Interviewer: An arginine in a loop of the target, a YlxR domain-containing protein from Micrococcaceae, sits among several side chains of our binder, a nanobody.

The target sequence is: MVPVRTCIGCRREVAQDKAIRLALTAAQNAEPAPPLVVWDTDRALPGRGAWLHRQRECLETALKRKAFNRAFRRTVDPRTLELHDIIGTDG

The starting nanobody is: QVQLQESGGGLVQPGGSLRLSCAASGFTFSNNWMYWVRQAPEKGLEWVSTIIPKFNPQEYKDSVKGRFTVSRDNAKNTLYLQMNSLKPEDAAQYYCATPKGRGSPLFYRGQGTQVTVSS

How do they meet?

Designer: That residue is the target's Arg79, contacted by the binding loops CDR1 and CDR3. CDR2 lies against the target's Glu60 to Asn69 stretch, and the framework covers the target's Pro32. Numbering is sequential along each chain, with no antibody scheme. Every structure and outcome here is a computed prediction, with no laboratory measurement behind it.

Interviewer: Take the binder mutations Trp33 to Ile, Glu59 to Trp and Pro99 to Gln. Does that variant bind more tightly than the start?

Designer: No, predicted binding is far weaker. Originally, Trp33 and Pro99 rest against the target's Arg79, while Glu59 touches its Lys66 and hydrogen-bonds to its Asn69. Both patches may suffer, but the variant has no reliable placement to show how.

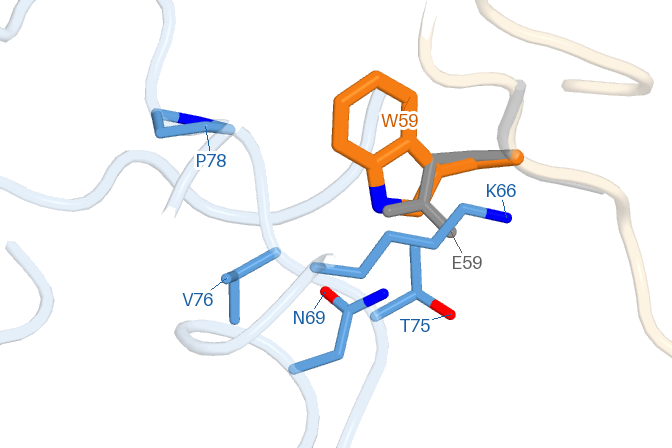
Glu59 to Trp is overlaid on the starting pose near target Lys66, Asn69 and Thr75, with the old side chain gray, the new one orange and target residues blue. Throughout, dashed lines are the polar contacts of just the one model drawn; the text goes by what most predictions agree on, which may be fewer bonds.

Interviewer: Is binding enhanced by Trp33 to Ile, Pro57 to Trp and Pro105 to Thr?

Designer: No, it is predicted to be diminished. Trp33 covers the target's Pro78 and Arg79, and Pro105 makes a backbone hydrogen bond with its Ala30. The new contacts are uncertain, though isoleucine offers less packing surface than tryptophan.

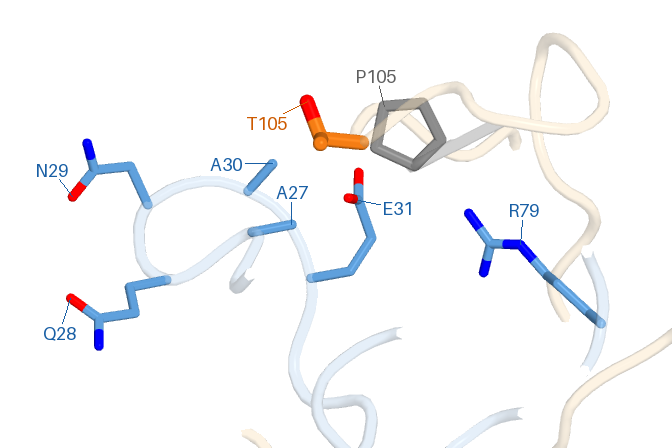
Pro105 to Thr is shown beside target Gln28, Asn29 and Ala30.

Interviewer: Would Tyr35 to Asn, Pro57 to Arg, Arg102 to Leu and Pro105 to Lys make binding weaker or stronger?

Designer: Much weaker, the prediction says, with no dependable pose. Tyr35 hydrogen-bonds to the target's Asp77 and Arg79, and Arg102 forms a salt bridge with its Glu82. Asparagine may fall short, and leucine cannot pair with a charge.

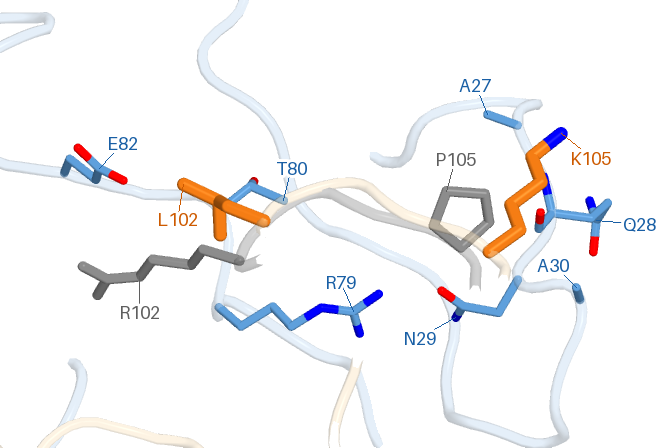
Arg102 to Leu and Pro105 to Lys are overlaid on the starting pose near target Gln28, Arg79 and Glu82.

Interviewer: Any binding penalty from Pro57 to Trp and Glu59 to Thr?

Designer: Yes, a large predicted penalty. Pro57 only grazes the target's Leu63, Lys64 and Lys66. Tryptophan might crowd them, and threonine might miss Glu59's bond to target Asn69, but the complex is too uncertain to tell.

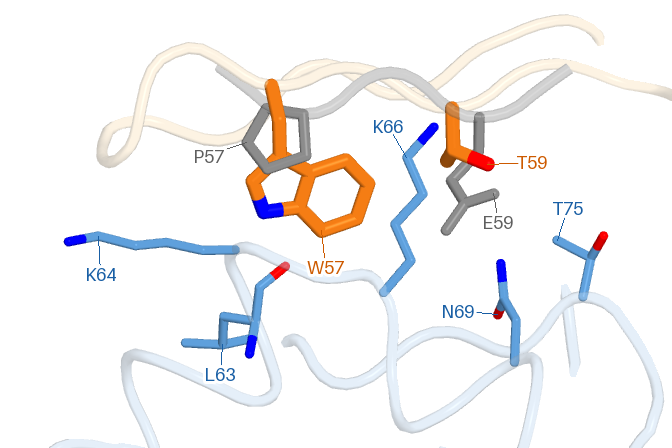
Glu59 to Thr and Pro57 to Trp appear with target Leu63, Lys66 and Asn69.

Interviewer: Is a variant with Tyr35 to Lys, Phe55 to Met and Leu106 to Val worth pursuing?

Designer: No, it is expected to bind far worse. It gives up Tyr35's hydroxyl and the ring that Phe55 lays against the target's Glu60 and Lys64. Leu106 makes little contact, so I suspect those aromatic losses, although no trustworthy structure emerges.

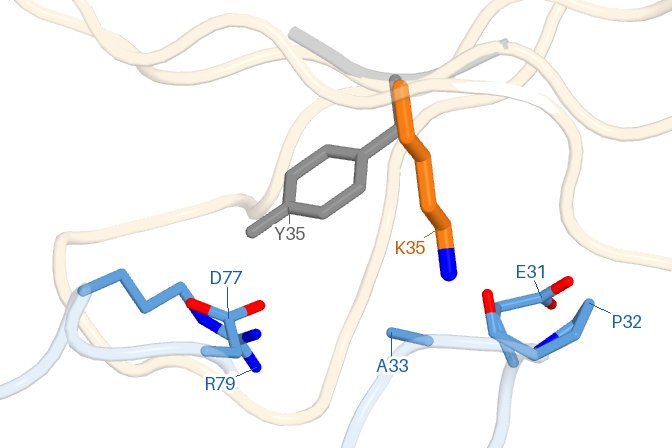
Tyr35 to Lys is overlaid on the starting pose near target Asp77 and Arg79.

Interviewer: Do Gly103 to Leu and Pro105 to Arg give tighter binding?

Designer: Yes, modelled binding is tighter, and this becomes the current lead. Leu103 packs against the target's Thr80, which glycine hardly reaches. Arg105 loses proline's backbone bond to target Ala30, but hydrogen-bonds to the target's Thr25 and lies against its Gln28 and Leu36. Either longer side chain could supply the gain.

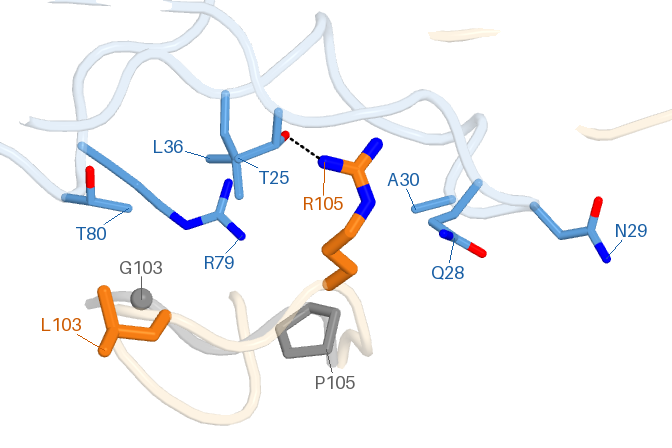
Pro105 to Arg and Gly103 to Leu appear with target Thr25, Leu36 and Thr80.

Interviewer: On that lead, is binding enhanced by Lys54 to Pro, Gln58 to Asp, Glu59 to Gln and Pro99 to Thr?

Designer: No, computed binding is greatly diminished, and the docking is unclear. In the current lead, Glu59 forms a salt bridge with the target's Lys66. Glutamine keeps the shape without the charge, which may matter, though proline at 54 could also distort CDR2.

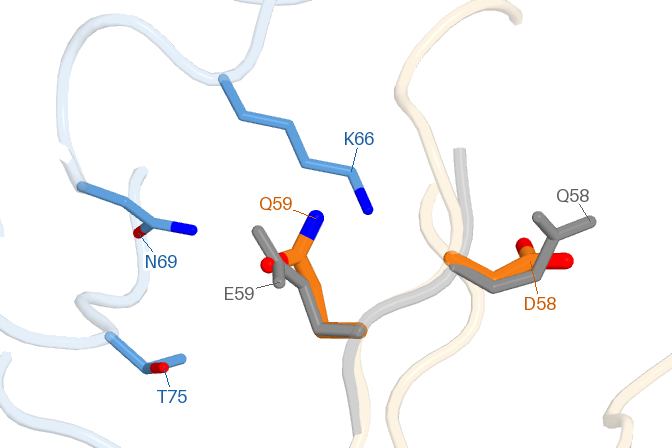
Glu59 to Gln and Gln58 to Asp are overlaid on the lead's pose near target Lys66, Asn69 and Thr75.

Interviewer: Weaker or stronger with Tyr35 to Leu, Glu59 to Met and Arg102 to Lys?

Designer: Far weaker, by prediction. Nonpolar side chains replace the partners of the target's Asp77 and Lys66. Lysine at least keeps the charge with which Arg102 engages target Glu82 and Asp85, but without a credible pose I cannot apportion the loss.

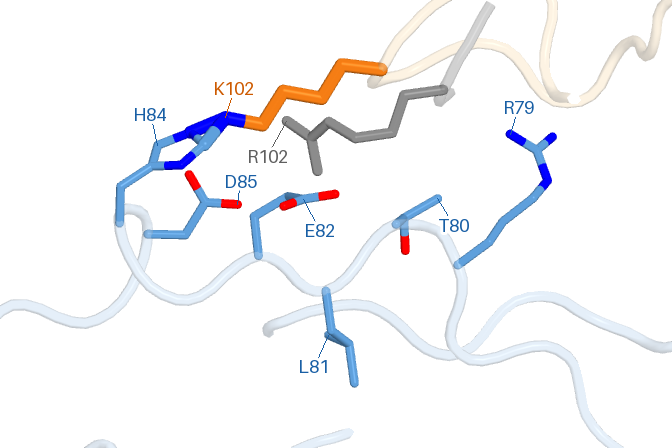
Arg102 to Lys is shown with target Thr80, Glu82 and Asp85.

Interviewer: Any penalty from Trp33 to Ala, Pro57 to Leu, Gln58 to Lys and Arg102 to Lys?

Designer: None; it's a predicted bonus, and all four enter the current lead. Leu57 gains packing against the target's Lys66 and Pro78. Ala33 keeps target Arg79 but loses target Pro78, and the binder's Ile52 now touches both. Lys58 retains a backbone bond to target Lys66, while Lys102 bridges to target Glu82 alone. The added packing plausibly outweighs the losses.

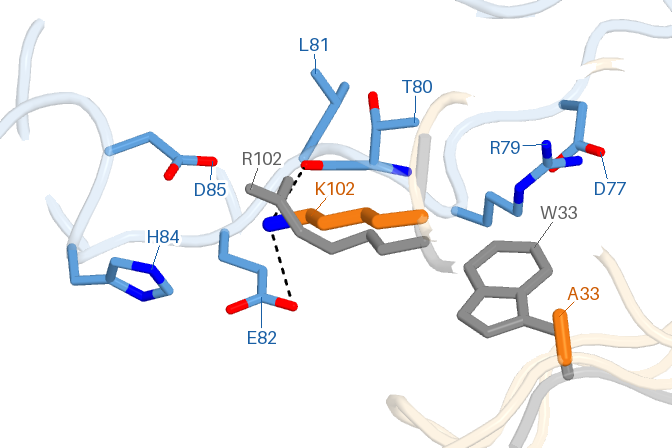
Arg102 to Lys and Trp33 to Ala appear with target Arg79, Glu82 and Asp85.

Interviewer: Are Ala33 to Trp, Lys102 to Arg and Arg105 to Leu worth pursuing?

Designer: Yes, the variant is predicted to bind better and becomes the current lead. Trp33 again covers the target's Pro78 and Arg79, as the binder's Ile52 loses them, and Arg102 bridges to target Asp85. Leu105 gives up target Thr25 but lines the target's Ala27, Gln28 and Asn29, restoring the backbone bond to its Ala30. Two mutations are reversions, so Ala33 and Lys102 may have been passengers in the previous gain.

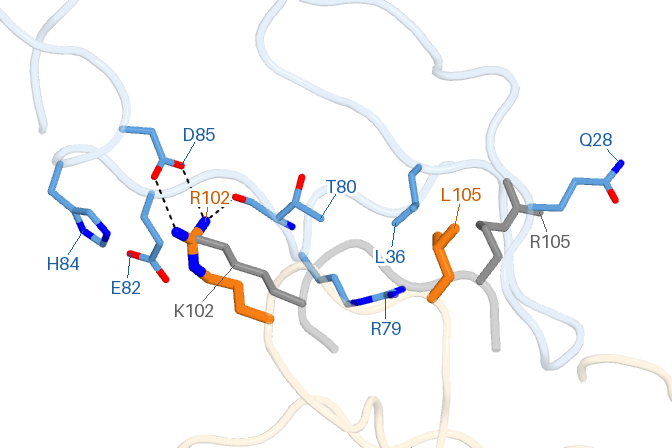
Lys102 to Arg and Arg105 to Leu appear with target Gln28, Glu82 and Asp85.

Interviewer: Does that lead bind more tightly with Phe55 to Gly and Glu59 to Tyr?

Designer: No, modelled binding is much weaker, with no settled arrangement. Glycine removes the ring lying on the target's Glu60, Leu63 and Lys64, and tyrosine cannot form a salt bridge with its Lys66. CDR2 probably loses two supports together.

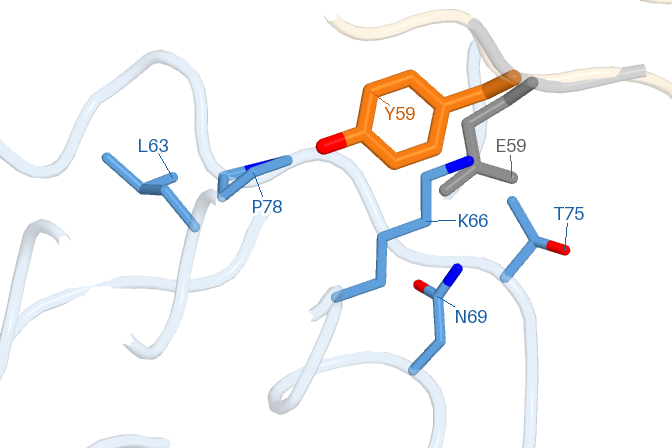
Glu59 to Tyr is shown with target Lys66, Asn69 and Thr75.

Interviewer: Is binding enhanced by Phe55 to Tyr, Leu57 to Phe, Leu103 to Val and Phe107 to Leu?

Designer: No, it is predicted to fall sharply. In the current lead, Phe55 and Leu57 share the target's Leu63 and Lys64, Leu103 meets its Thr80, and Phe107 its Asn29, Glu31 and Arg79. These conservative mutations suggest that shape matters, but no reliable new contacts explain the drop.

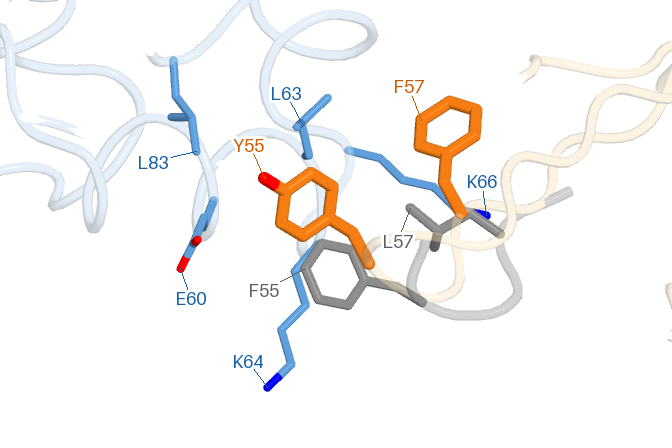
Phe55 to Tyr and Leu57 to Phe appear with target Glu60, Leu63 and Lys64.

Interviewer: Would Trp33 to Asp, Lys54 to Leu, Phe55 to Ser and Phe107 to Ser weaken or strengthen binding?

Designer: Weaken it greatly, according to the prediction. Three aromatic side chains become small and polar, and Lys54's salt bridge to target Glu60 goes too. The binder's position is unresolved, perhaps because so much packing surface disappears.

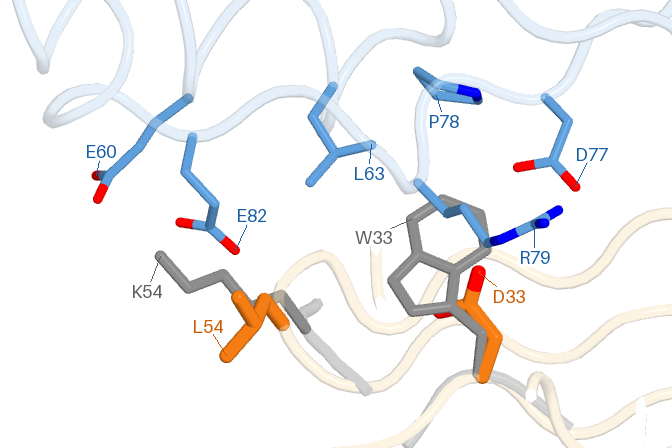
Trp33 to Asp and Lys54 to Leu are overlaid on the lead's pose near target Glu60, Pro78 and Arg79.

Interviewer: Any penalty from Leu57 to Arg and Glu59 to Ser?

Designer: Yes, a heavy computed penalty. Leu57's nonpolar contact gives way to a positive charge near the target's Lys64, while the acid paired with its Lys66 vanishes. Repulsion is a reasonable guess, though the new geometry is uncertain.

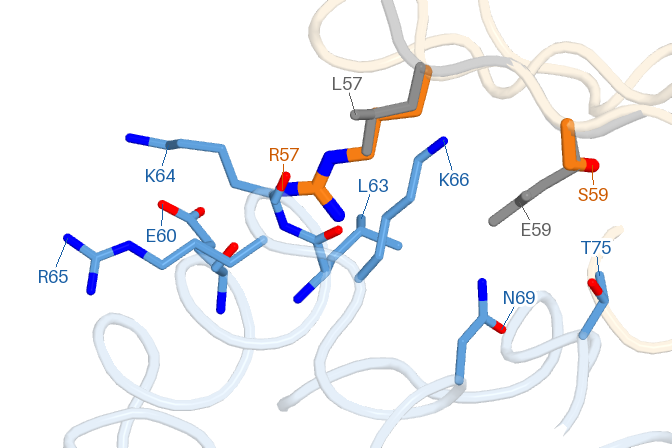
Glu59 to Ser and Leu57 to Arg are overlaid on the lead's pose near target Lys64, Arg65 and Lys66.

Interviewer: Is Tyr35 to Arg with Pro99 to Glu worth pursuing?

Designer: No, it is modelled to bind far worse, and in a different pose. In the current lead, Tyr35 bonds to target Asp77 and Pro99 touches target Arg79. Arg35 instead bonds to the target's backbone at Arg79 and Leu81. Glu99 bonds to the backbone of target Leu83 but sits near target Glu82, where like charges probably repel.

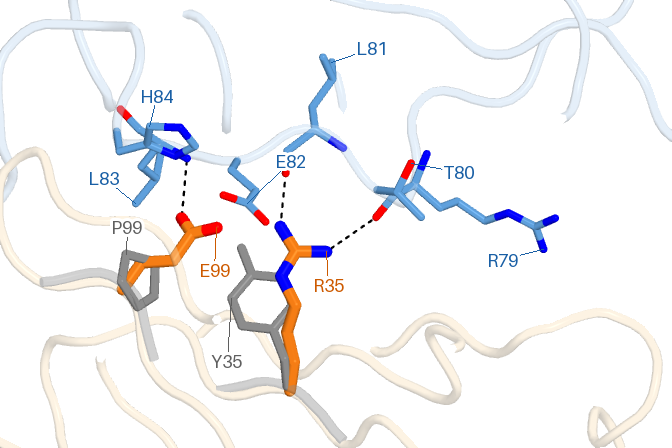
Tyr35 to Arg and Pro99 to Glu appear near target Arg79, Leu81 and Glu82, with the old binder overlaid on the new pose.

Interviewer: Is binding tighter with Tyr35 to Phe, Phe55 to Ile and Phe107 to Leu?

Designer: No, it is expected to be far weaker, with no convincing placement. Phenylalanine lacks the hydroxyl Tyr35 offers target Asp77, and the other mutations remove rings beside the target's Lys64 and Arg79. Any of these losses could be responsible.

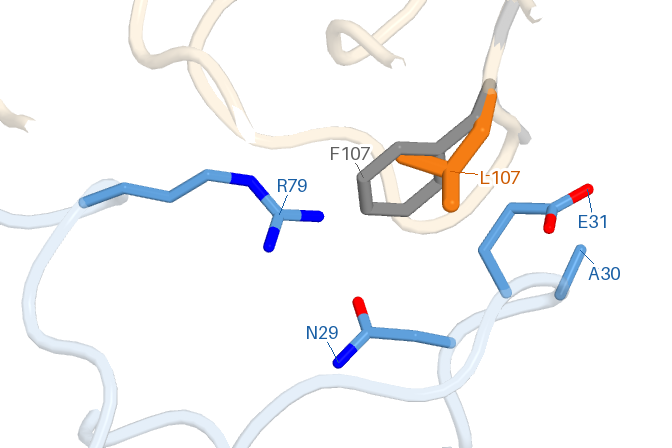
Phe107 to Leu is overlaid on the lead's pose near target Asn29, Glu31 and Arg79.

Interviewer: Do Phe55 to Tyr, Leu57 to Ile, Glu59 to Tyr and Leu105 to Asn enhance binding?

Designer: No, predicted binding is greatly diminished, so the current lead stands. Glu59's charge pairing with target Lys66 is removed, and polar asparagine may not reproduce Leu105's packing along target Ala27 to Asn29. The variant's own contacts remain unclear.

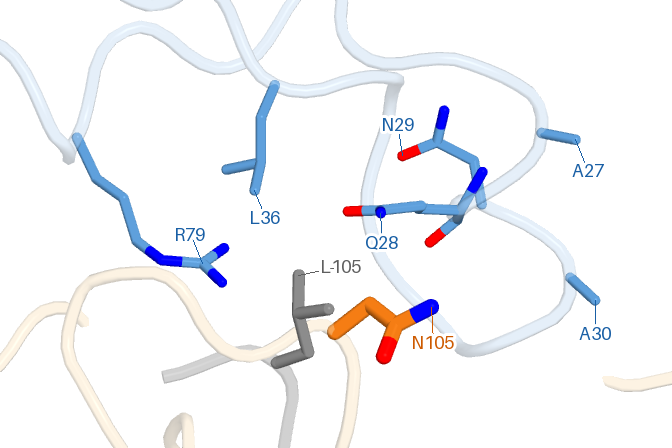
Leu105 to Asn is shown with target Ala27, Gln28, Asn29 and Ala30.

Interviewer: Which design ranks best overall?

Designer: The one carrying Pro57 to Leu, Gln58 to Lys, Gly103 to Leu and Pro105 to Leu. It is predicted to bind far better than the start, with a confidently modelled interface.

Its sequence is: QVQLQESGGGLVQPGGSLRLSCAASGFTFSNNWMYWVRQAPEKGLEWVSTIIPKFNLKEYKDSVKGRFTVSRDNAKNTLYLQMNSLKPEDAAQYYCATPKGRLSLLFYRGQGTQVTVSS

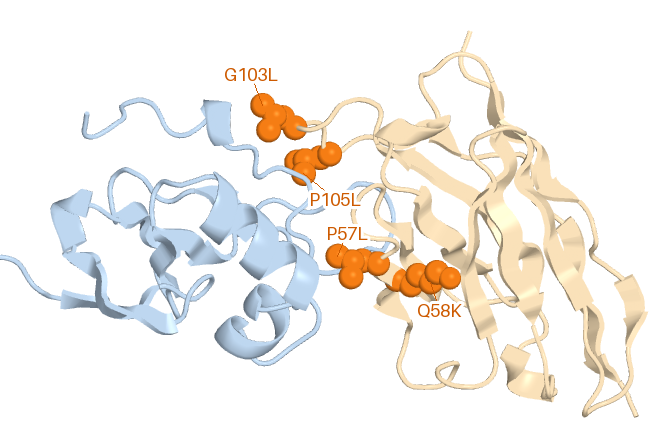
The whole complex shows the target in pale blue and the binder in pale orange, with side chains that differ from the start as orange spheres.

Interviewer: What does this target want from a binder?

Designer: The predictions favor surrounding the target's Arg79 with the rings of binder Trp33, Pro99 and Phe107, while Tyr35 hydrogen-bonds to target Asp77. They favor complementary charges: Glu59 for the target's Lys66, Lys54 for its Glu60, Arg109 for its Glu31, and a positive side chain at 102 for its Glu82 or Asp85. Nonpolar packing completes the interface, with Phe55 and Leu57 on the target's Leu63 and Lys64, Leu103 on its Thr80, Leu105 along its Ala27 to Asn29, and framework Val37, Leu45 and Trp47 around its Pro32.

Binder positions 33, 102 and 105 accept some alternatives. The predictions argue against replacing Tyr35, Phe55 or Glu59, since every variant doing so fares far worse, as do the fewer that alter Pro99 or Phe107. No mutation appears alone, so these preferences are inferred from combinations. Overall, they favor keeping those rings and charge pairs, adding leucine-sized packing where contact is sparse, and avoiding like charges across the interface.